Client: The target's only tryptophan sits in a strand, between a lysine and a glutamate. What does a minibinder need at the site around it?

The target, a histidine kinase from Bacteroidota: MKRIPISNFLEKSQLFYTIIIGLDGTYMYVSPSYDQNFGANKGSLNGQNFSVTLHPDDIAICEEIGTLCLTHPEKSFPFTLRKLDGKGGYVITKWEIQALPDDQGKPVGIFCVGFNITTYMDTQEKLDQAASELDDISYMQSHGVRKPLANIMGLADLLNEAEDPAHYKRIILMLQQSAAELDDIIKEISNKRI

The starting binder: SDEEEADRFLAALLRRLLRDPSAPPGDSGPAIIQIRALIALVREIVGDGELTEDERLDLMEHVLDAMEESFDAIARRAR

Here is the predicted structure of the unmutated complex.
């Protein structure tokens, strides 16, 4: 039985980005979603320096973190940085990076996984701006999401214990529905702050 | 195998990304950002027609662990 590599899922993901930066600081690989969001043209990022997608003020810290990553190859490093959106603005992205070793453990590049958090940060800002008058948002965060979360966790437990394919498929459909319901509740929390 | 070793590497990196506590200090807003991303990931995993049942379970396990940690953090702050 073959397991899908996480890399295959991440390569196709519309949510997550994967990239490999070479030791010379150039893009060796970008996932299709990253290319679509940050490349000028399809395939144009390959061979270019990592800085071409960055807010100018974030270049120095990105170089520093890259150096730490290469000098500590068994550690991963988190960071948040601004990427140019191609429309005169920026998006905020969250990353975890780690050195990619050769057969002898020597770094040959940096593997990076990340995603755009700008949309979700707008929700945070709306929550902060609206919360001063009422505790409705705090109440909804603690009460409104606990039931759907418990539901998802319970279904996940059943999924882990499912023994036949029909039962497994039913649980998957219920998980998809419950995840959509939870997302609606969280969107509602964000919208009520206005 | 080399594929399994690469898969474990990426799974660990993804897990660290999803559980990263680097959020603005002291409120539930960063946890909401994380949870919405995790919900979107659940929907992507469930809807991916190319995943086998075993692959879907492996990916879901990583995401659900991260969700539990995120909601546990919210529960601690609300007390």

Consultant: We can compare each variant with the parent, the best design so far. All structures and binding effects here are predictions, with no binder made or assayed. Replacements are always in the binder.

Client: What about Leu17Arg/Ile39Met/Arg43Val/Asp58Ile, spread over all three helices?

Consultant: The starting binder has no reliable placement, so the old residues have no known partners. The set is predicted to be deleterious. It has no convincing pose either, leaving no contacts to explain why, and the parent stays.

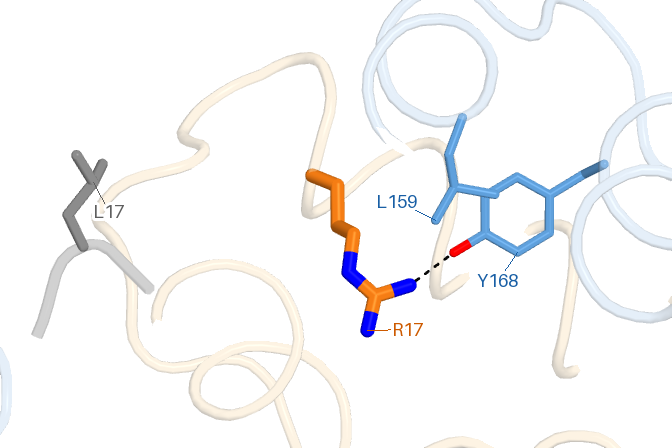
Leu17Arg in an overlay with target Leu159 and Tyr168, with the old side chain gray, the new one orange and target residues blue. Throughout, dashed lines are the polar contacts of just the one model drawn; only those that persist from model to model count as bonds in the text.

Client: And Leu18Ile/Glu53Arg, in the first and third helices?

Consultant: Again, the old contacts are unknown. This is a better predicted binder and becomes the parent. Arg53 hydrogen-bonds to the target backbone at Leu159, Asn160 and Ala162, and lies against target Tyr168. Arginine can donate to the free carbonyls at a helix end, which glutamate cannot. Ile18 makes no lasting contact, so Arg53 is the likelier cause, though it is not isolated.

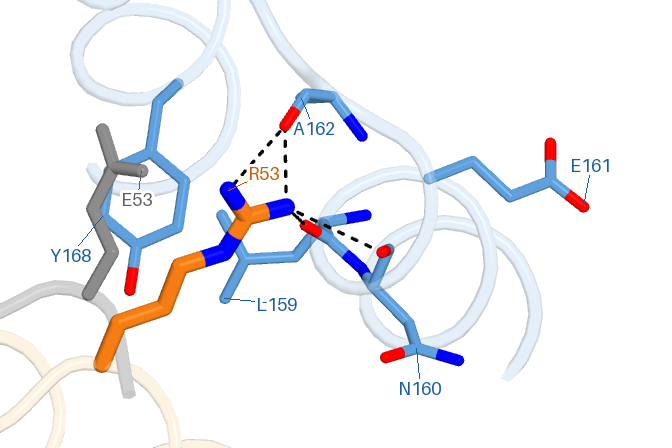
Glu53Arg in an overlay with target Leu159, Asn160, Ala162 and Tyr168.

Client: How does Leu17Ile/Arg43Trp/Val46Ser/Ala78Arg fare?

Consultant: Leu17 nestles against target Phe16 and the strands bearing Trp95 and Phe115. Arg43 pairs with target Asp183, Val46 meets target Ile172, Leu175 and Gln176, and Ala78 touches target Asp135. The changes are predicted to impair binding severely. No reliable pose survives, perhaps because a salt bridge and two nonpolar contacts are disturbed together.

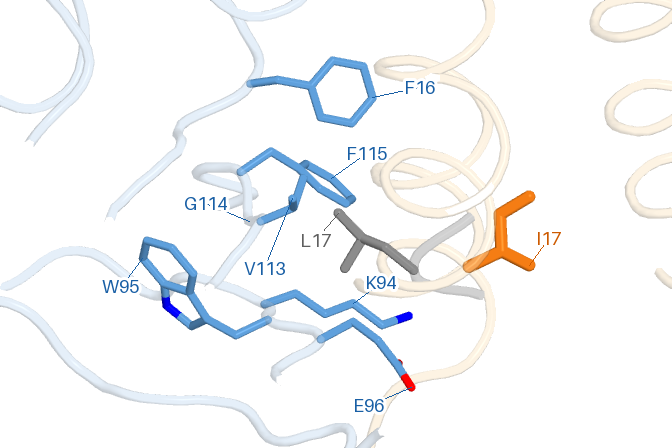
Leu17Ile overlaid beside target Phe16, Trp95, Val113 and Phe115.

Client: What of Gln34Phe/Val46Leu, both in the second helix?

Consultant: Gln34 grazes target Lys94, and Val46 rests on the target helix around Leu175. The pair is predicted to be strongly deleterious. The binder loses its defined placement; either larger side chain might crowd the interface.

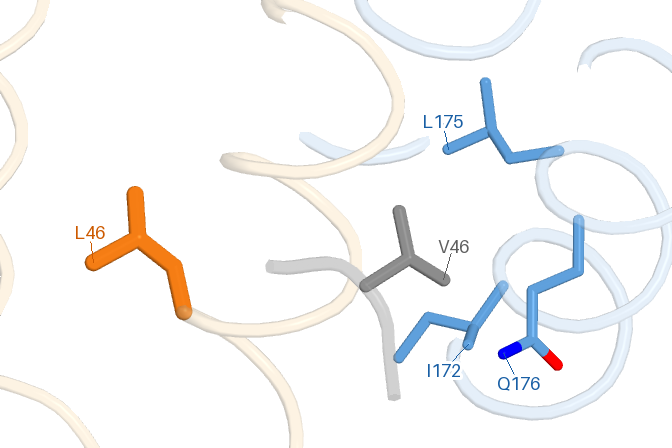
Val46Leu overlaid beside target Ile172, Leu175 and Gln176.

Client: And Ile33Asp alone?

Consultant: Ile33, also in the second helix, lies on target Ile117, Met121 and Leu127. Aspartate makes a poorer predicted binder. It touches only target Thr118, and binder Arg16 loses its hydrogen bond to target Gln98. A carboxylate probably cannot replace the nonpolar packing on this patch.

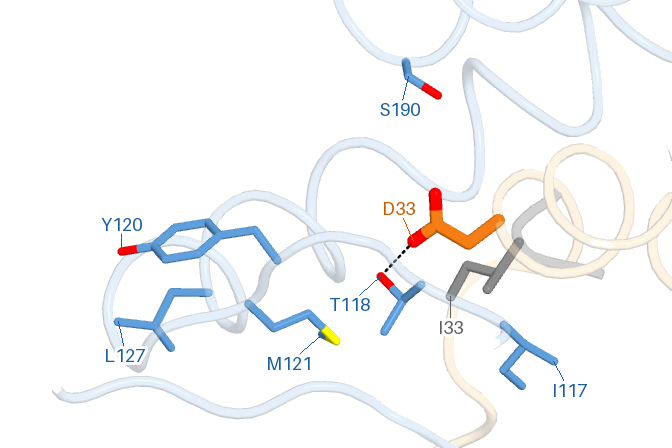
Ile33Asp with target Ile117, Thr118, Met121 and Leu127.

Client: What happens with Pro21Gln/Asp27Arg/Glu50Asp/Leu57Ala?

Consultant: Pro21 brushes target Lys94, and Asp27, in a loop, brushes target Met121 and Leu127. Glu50, in the next loop, bonds to target Asn8 and Lys12, while Leu57 rests on target Leu159 and Asn160. The combination is predicted to improve binding and is carried forward. Arg27 reaches target Met121 and forms a salt bridge with target Glu125, Asp50 retains the Lys12 bridge, and Gln21 and Ala57 touch little. Binder Glu3 and Asp20 also gain salt bridges, so better charge pairing may be responsible.

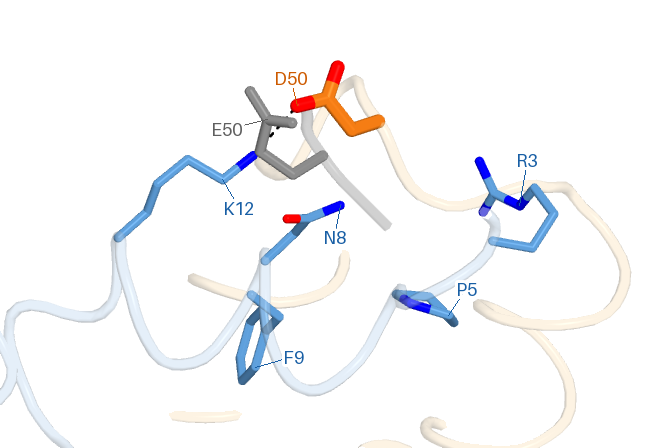
Glu50Asp with target Asn8, Phe9 and Lys12.

Client: How about Arg16Ser/Gln34Phe/Leu41Phe?

Consultant: Arg16 lies on target Glu96 and hydrogen-bonds to target Gln98. Gln34 skims target Lys94 and Phe115, and Leu41 contacts target Phe9 and Phe16. The result is a far poorer predicted binder, with no dependable pose. Losing the arginine's contacts could matter, as could the recurring Gln34Phe.

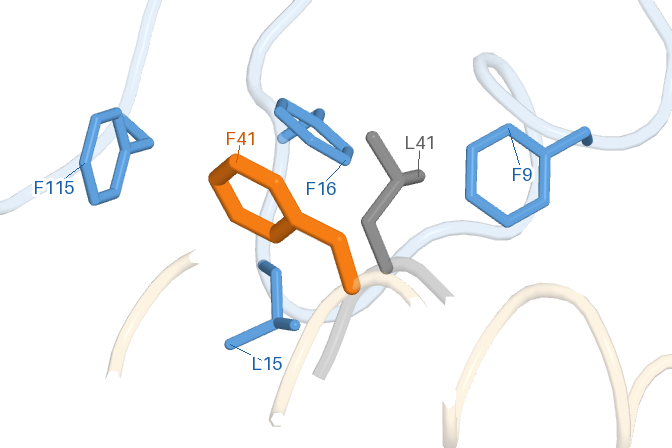
Leu41Phe with target Phe9, Leu15, Phe16 and Phe115.

Client: And Arg36Val/Arg56Met/Ala57Thr?

Consultant: Arg36 stretches along target Tyr120 and Ile186, bonding to target Thr123 and Asp183. Arg56 hydrogen-bonds to target Tyr168, and Ala57 just reaches target Asn160. Predicted binding is greatly impaired, and the placement becomes uncertain. Neither valine nor methionine can reproduce those polar bonds, which may explain it.

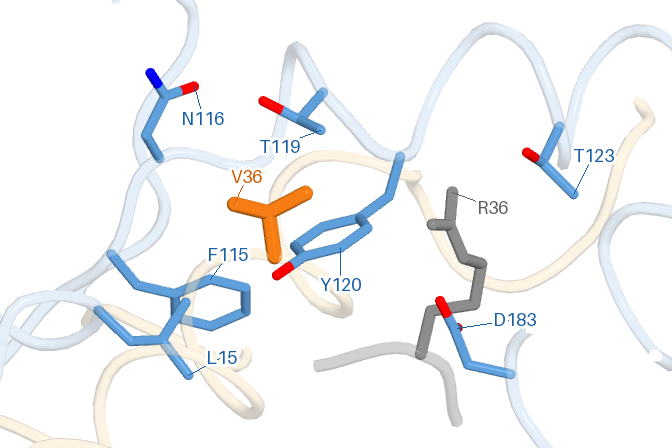
Arg36Val overlaid beside target Tyr120, Thr123 and Asp183.

Client: What about Gln34Phe/Leu41Phe, with Arg16 left in place?

Consultant: Gln34 still sits at the edge of target Lys94 and Phe115, and Leu41 against target Phe9 and Phe16. This too is predicted to be strongly deleterious. The pose is lost even without Arg16Ser. Gln34Phe is common to three such losses, making it the suspect, although it never appears alone.

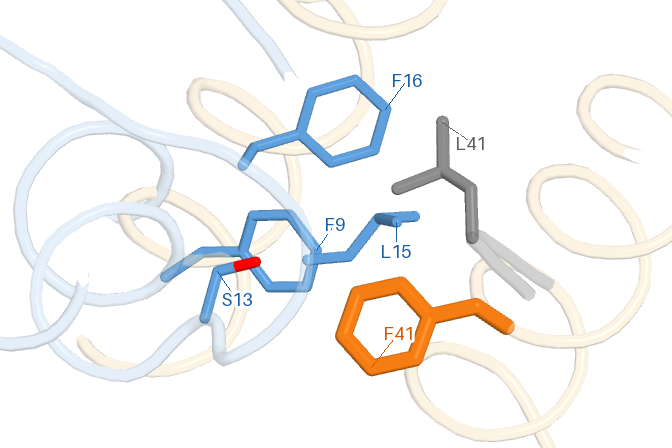
Leu41Phe overlaid beside target Phe9, Ser13, Leu15 and Phe16.

Client: What does Ser28Pro/Phe71Ala do?

Consultant: Ser28, in a loop, hydrogen-bonds to target Asp128, and Phe71, in the third helix, covers target Val145 and Leu149. The pair is predicted to impair binding greatly. Pro28 touches Asp128 without bonding, Ala71 hardly reaches Leu149, and binder Arg53 loses two backbone hydrogen bonds. Removing the ring plausibly loosens the third helix, though the proline may contribute.

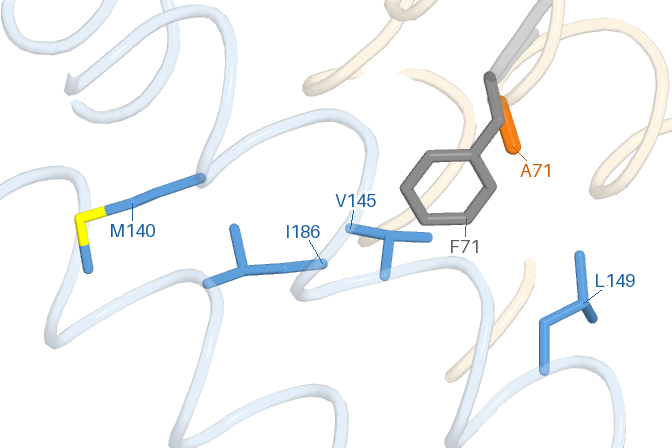
Phe71Ala with target Met140, Val145 and Leu149.

Client: And Phe9Trp/Leu17Asn/Met67Phe?

Consultant: Phe9 rests on target Gln98, Leu100 and Phe111, Leu17 occupies its hollow by target Trp95, and Met67 meets target Leu149. This is a much poorer predicted binder. It has no trustworthy pose. Asparagine probably suits that largely nonpolar hollow badly, and the two enlarged side chains may not fit.

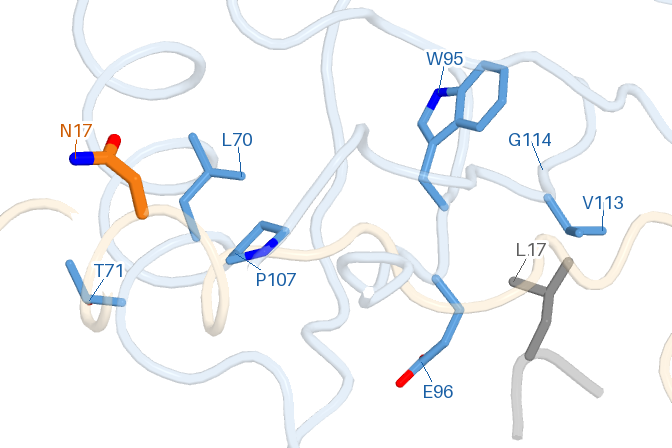
Leu17Asn overlaid beside target Trp95, Glu96, Val113 and Gly114.

Client: What about Asp2Thr/Phe9Ile/Leu41Phe?

Consultant: Asp2 has no regular partner, Phe9 lies by target Phe111, and Leu41 touches target Phe9 and Phe16. The set is predicted to be highly beneficial and becomes the parent. Thr2 hydrogen-bonds to target Asp103, which aspartate would tend to repel. Ile9 fits against target Gln98, Pro101 and Phe111, and Phe41 spans target Leu15, Phe16 and Phe115. Any of these could help. Phe41 can evidently be accommodated, adding to the suspicion of Gln34Phe.

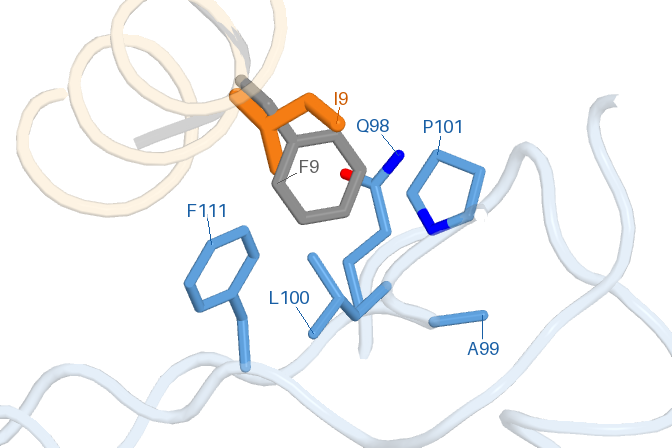
Phe9Ile with target Gln98, Leu100, Pro101 and Phe111.

Client: And Glu4Asn/Leu13His, both in the first helix?

Consultant: Glu4 forms a salt bridge with target Arg3, while Leu13 lies across target Glu96, Ile97, Gln98, Phe111 and Val113. Predicted binding is sharply impaired. No firm pose remains, possibly because the bridge is gone and a polar ring sits on a nonpolar face.

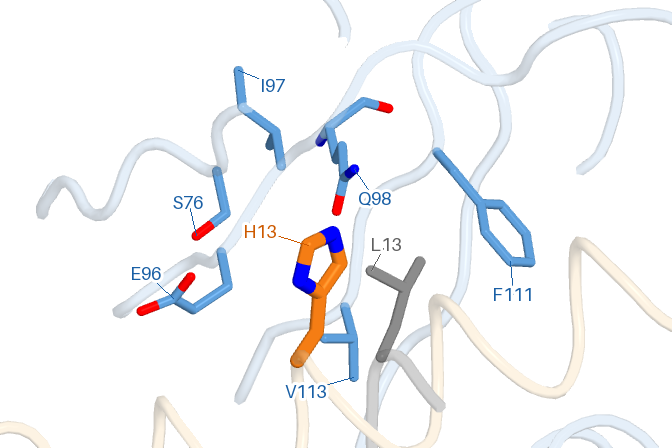
Leu13His with target Glu96, Gln98, Phe111 and Val113.

Client: How does Ile74Met compare?

Consultant: Ile74, late in the third helix, contacts target Ile137 and Met140. Methionine is predicted to improve binding and is kept. It has the same partners, so the contacts do not readily explain the gain; its flexible chain may fit them better. Far away, binder Gln21 takes over from Asp20 in bonding to target Lys94.

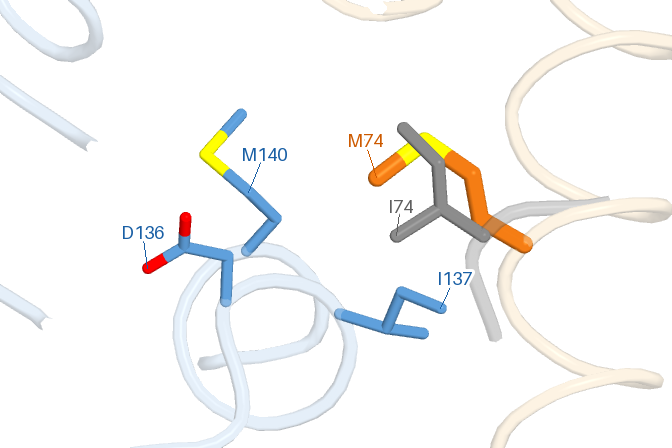
Ile74Met with target Asp136, Ile137 and Met140.

Client: And Leu17Val/Ile32Met/Arg77Asn?

Consultant: Leu17 touches seven target residues around Trp95, Ile32 meets target Ile186, and Arg77 has no persistent partner. The variant is predicted to be strongly deleterious. The binder shifts: Val17 loses target Phe16 and Gly114, Met32 moves to target Gln124 and Leu127, and Asn77 stays free. Valine may be too short, although position 17 never changes alone.

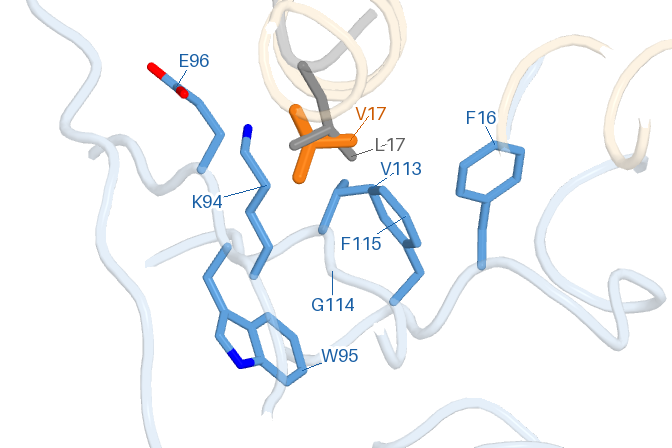
Leu17Val with target Phe16, Trp95, Val113, Gly114 and Phe115.

Client: Which design is best overall?

Consultant: The one carrying Asp2Thr/Phe9Ile/Leu18Ile/Pro21Gln/Asp27Arg/Leu41Phe/Glu50Asp/Glu53Arg/Leu57Ala/Ile74Met. It is a far better predicted binder than the start, with a confidently modelled interface.

Its sequence: STEEEADRILAALLRRLIRDQSAPPGRSGPAIIQIRALIAFVREIVGDGDLTRDERADLMEHVLDAMEESFDAMARRAR

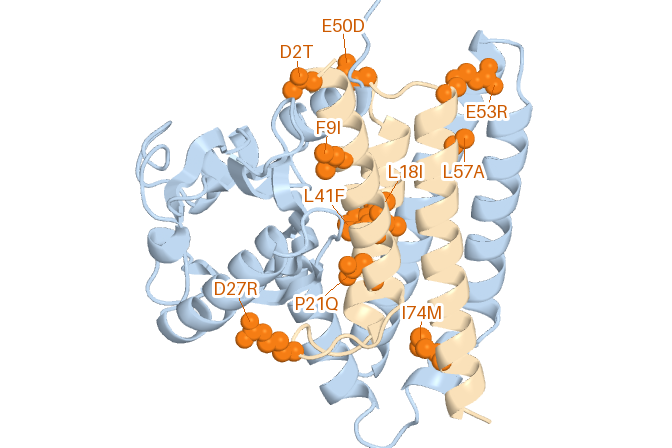
The final complex, with the target pale blue, the binder pale orange and side chains that differ from the start as orange spheres.

Client: So what does this target want?

Consultant: The predictions favor nonpolar side chains on all three binder helices. Ile9, Leu13 and Leu17 cover the target's strands, with Phe41 reaching the neighboring target Phe16 and Phe115. Ile33, Val46, Phe71 and Met74 meet nonpolar patches on the target's helices. Around them, the favored polar groups are Thr2 at target Asp103, Arg36 at target Asp183, Asp50 at target Lys12, and Arg53 and Arg56 near target Tyr168.

The predictions disfavor aspartate at binder position 33 and, less certainly, phenylalanine at 34, any departure from leucine at 13 or 17, alanine at 71, and loss of the arginines at 36 and 56. Only the effects at 33 and 74 rest on single replacements; the rest are inferred from combinations.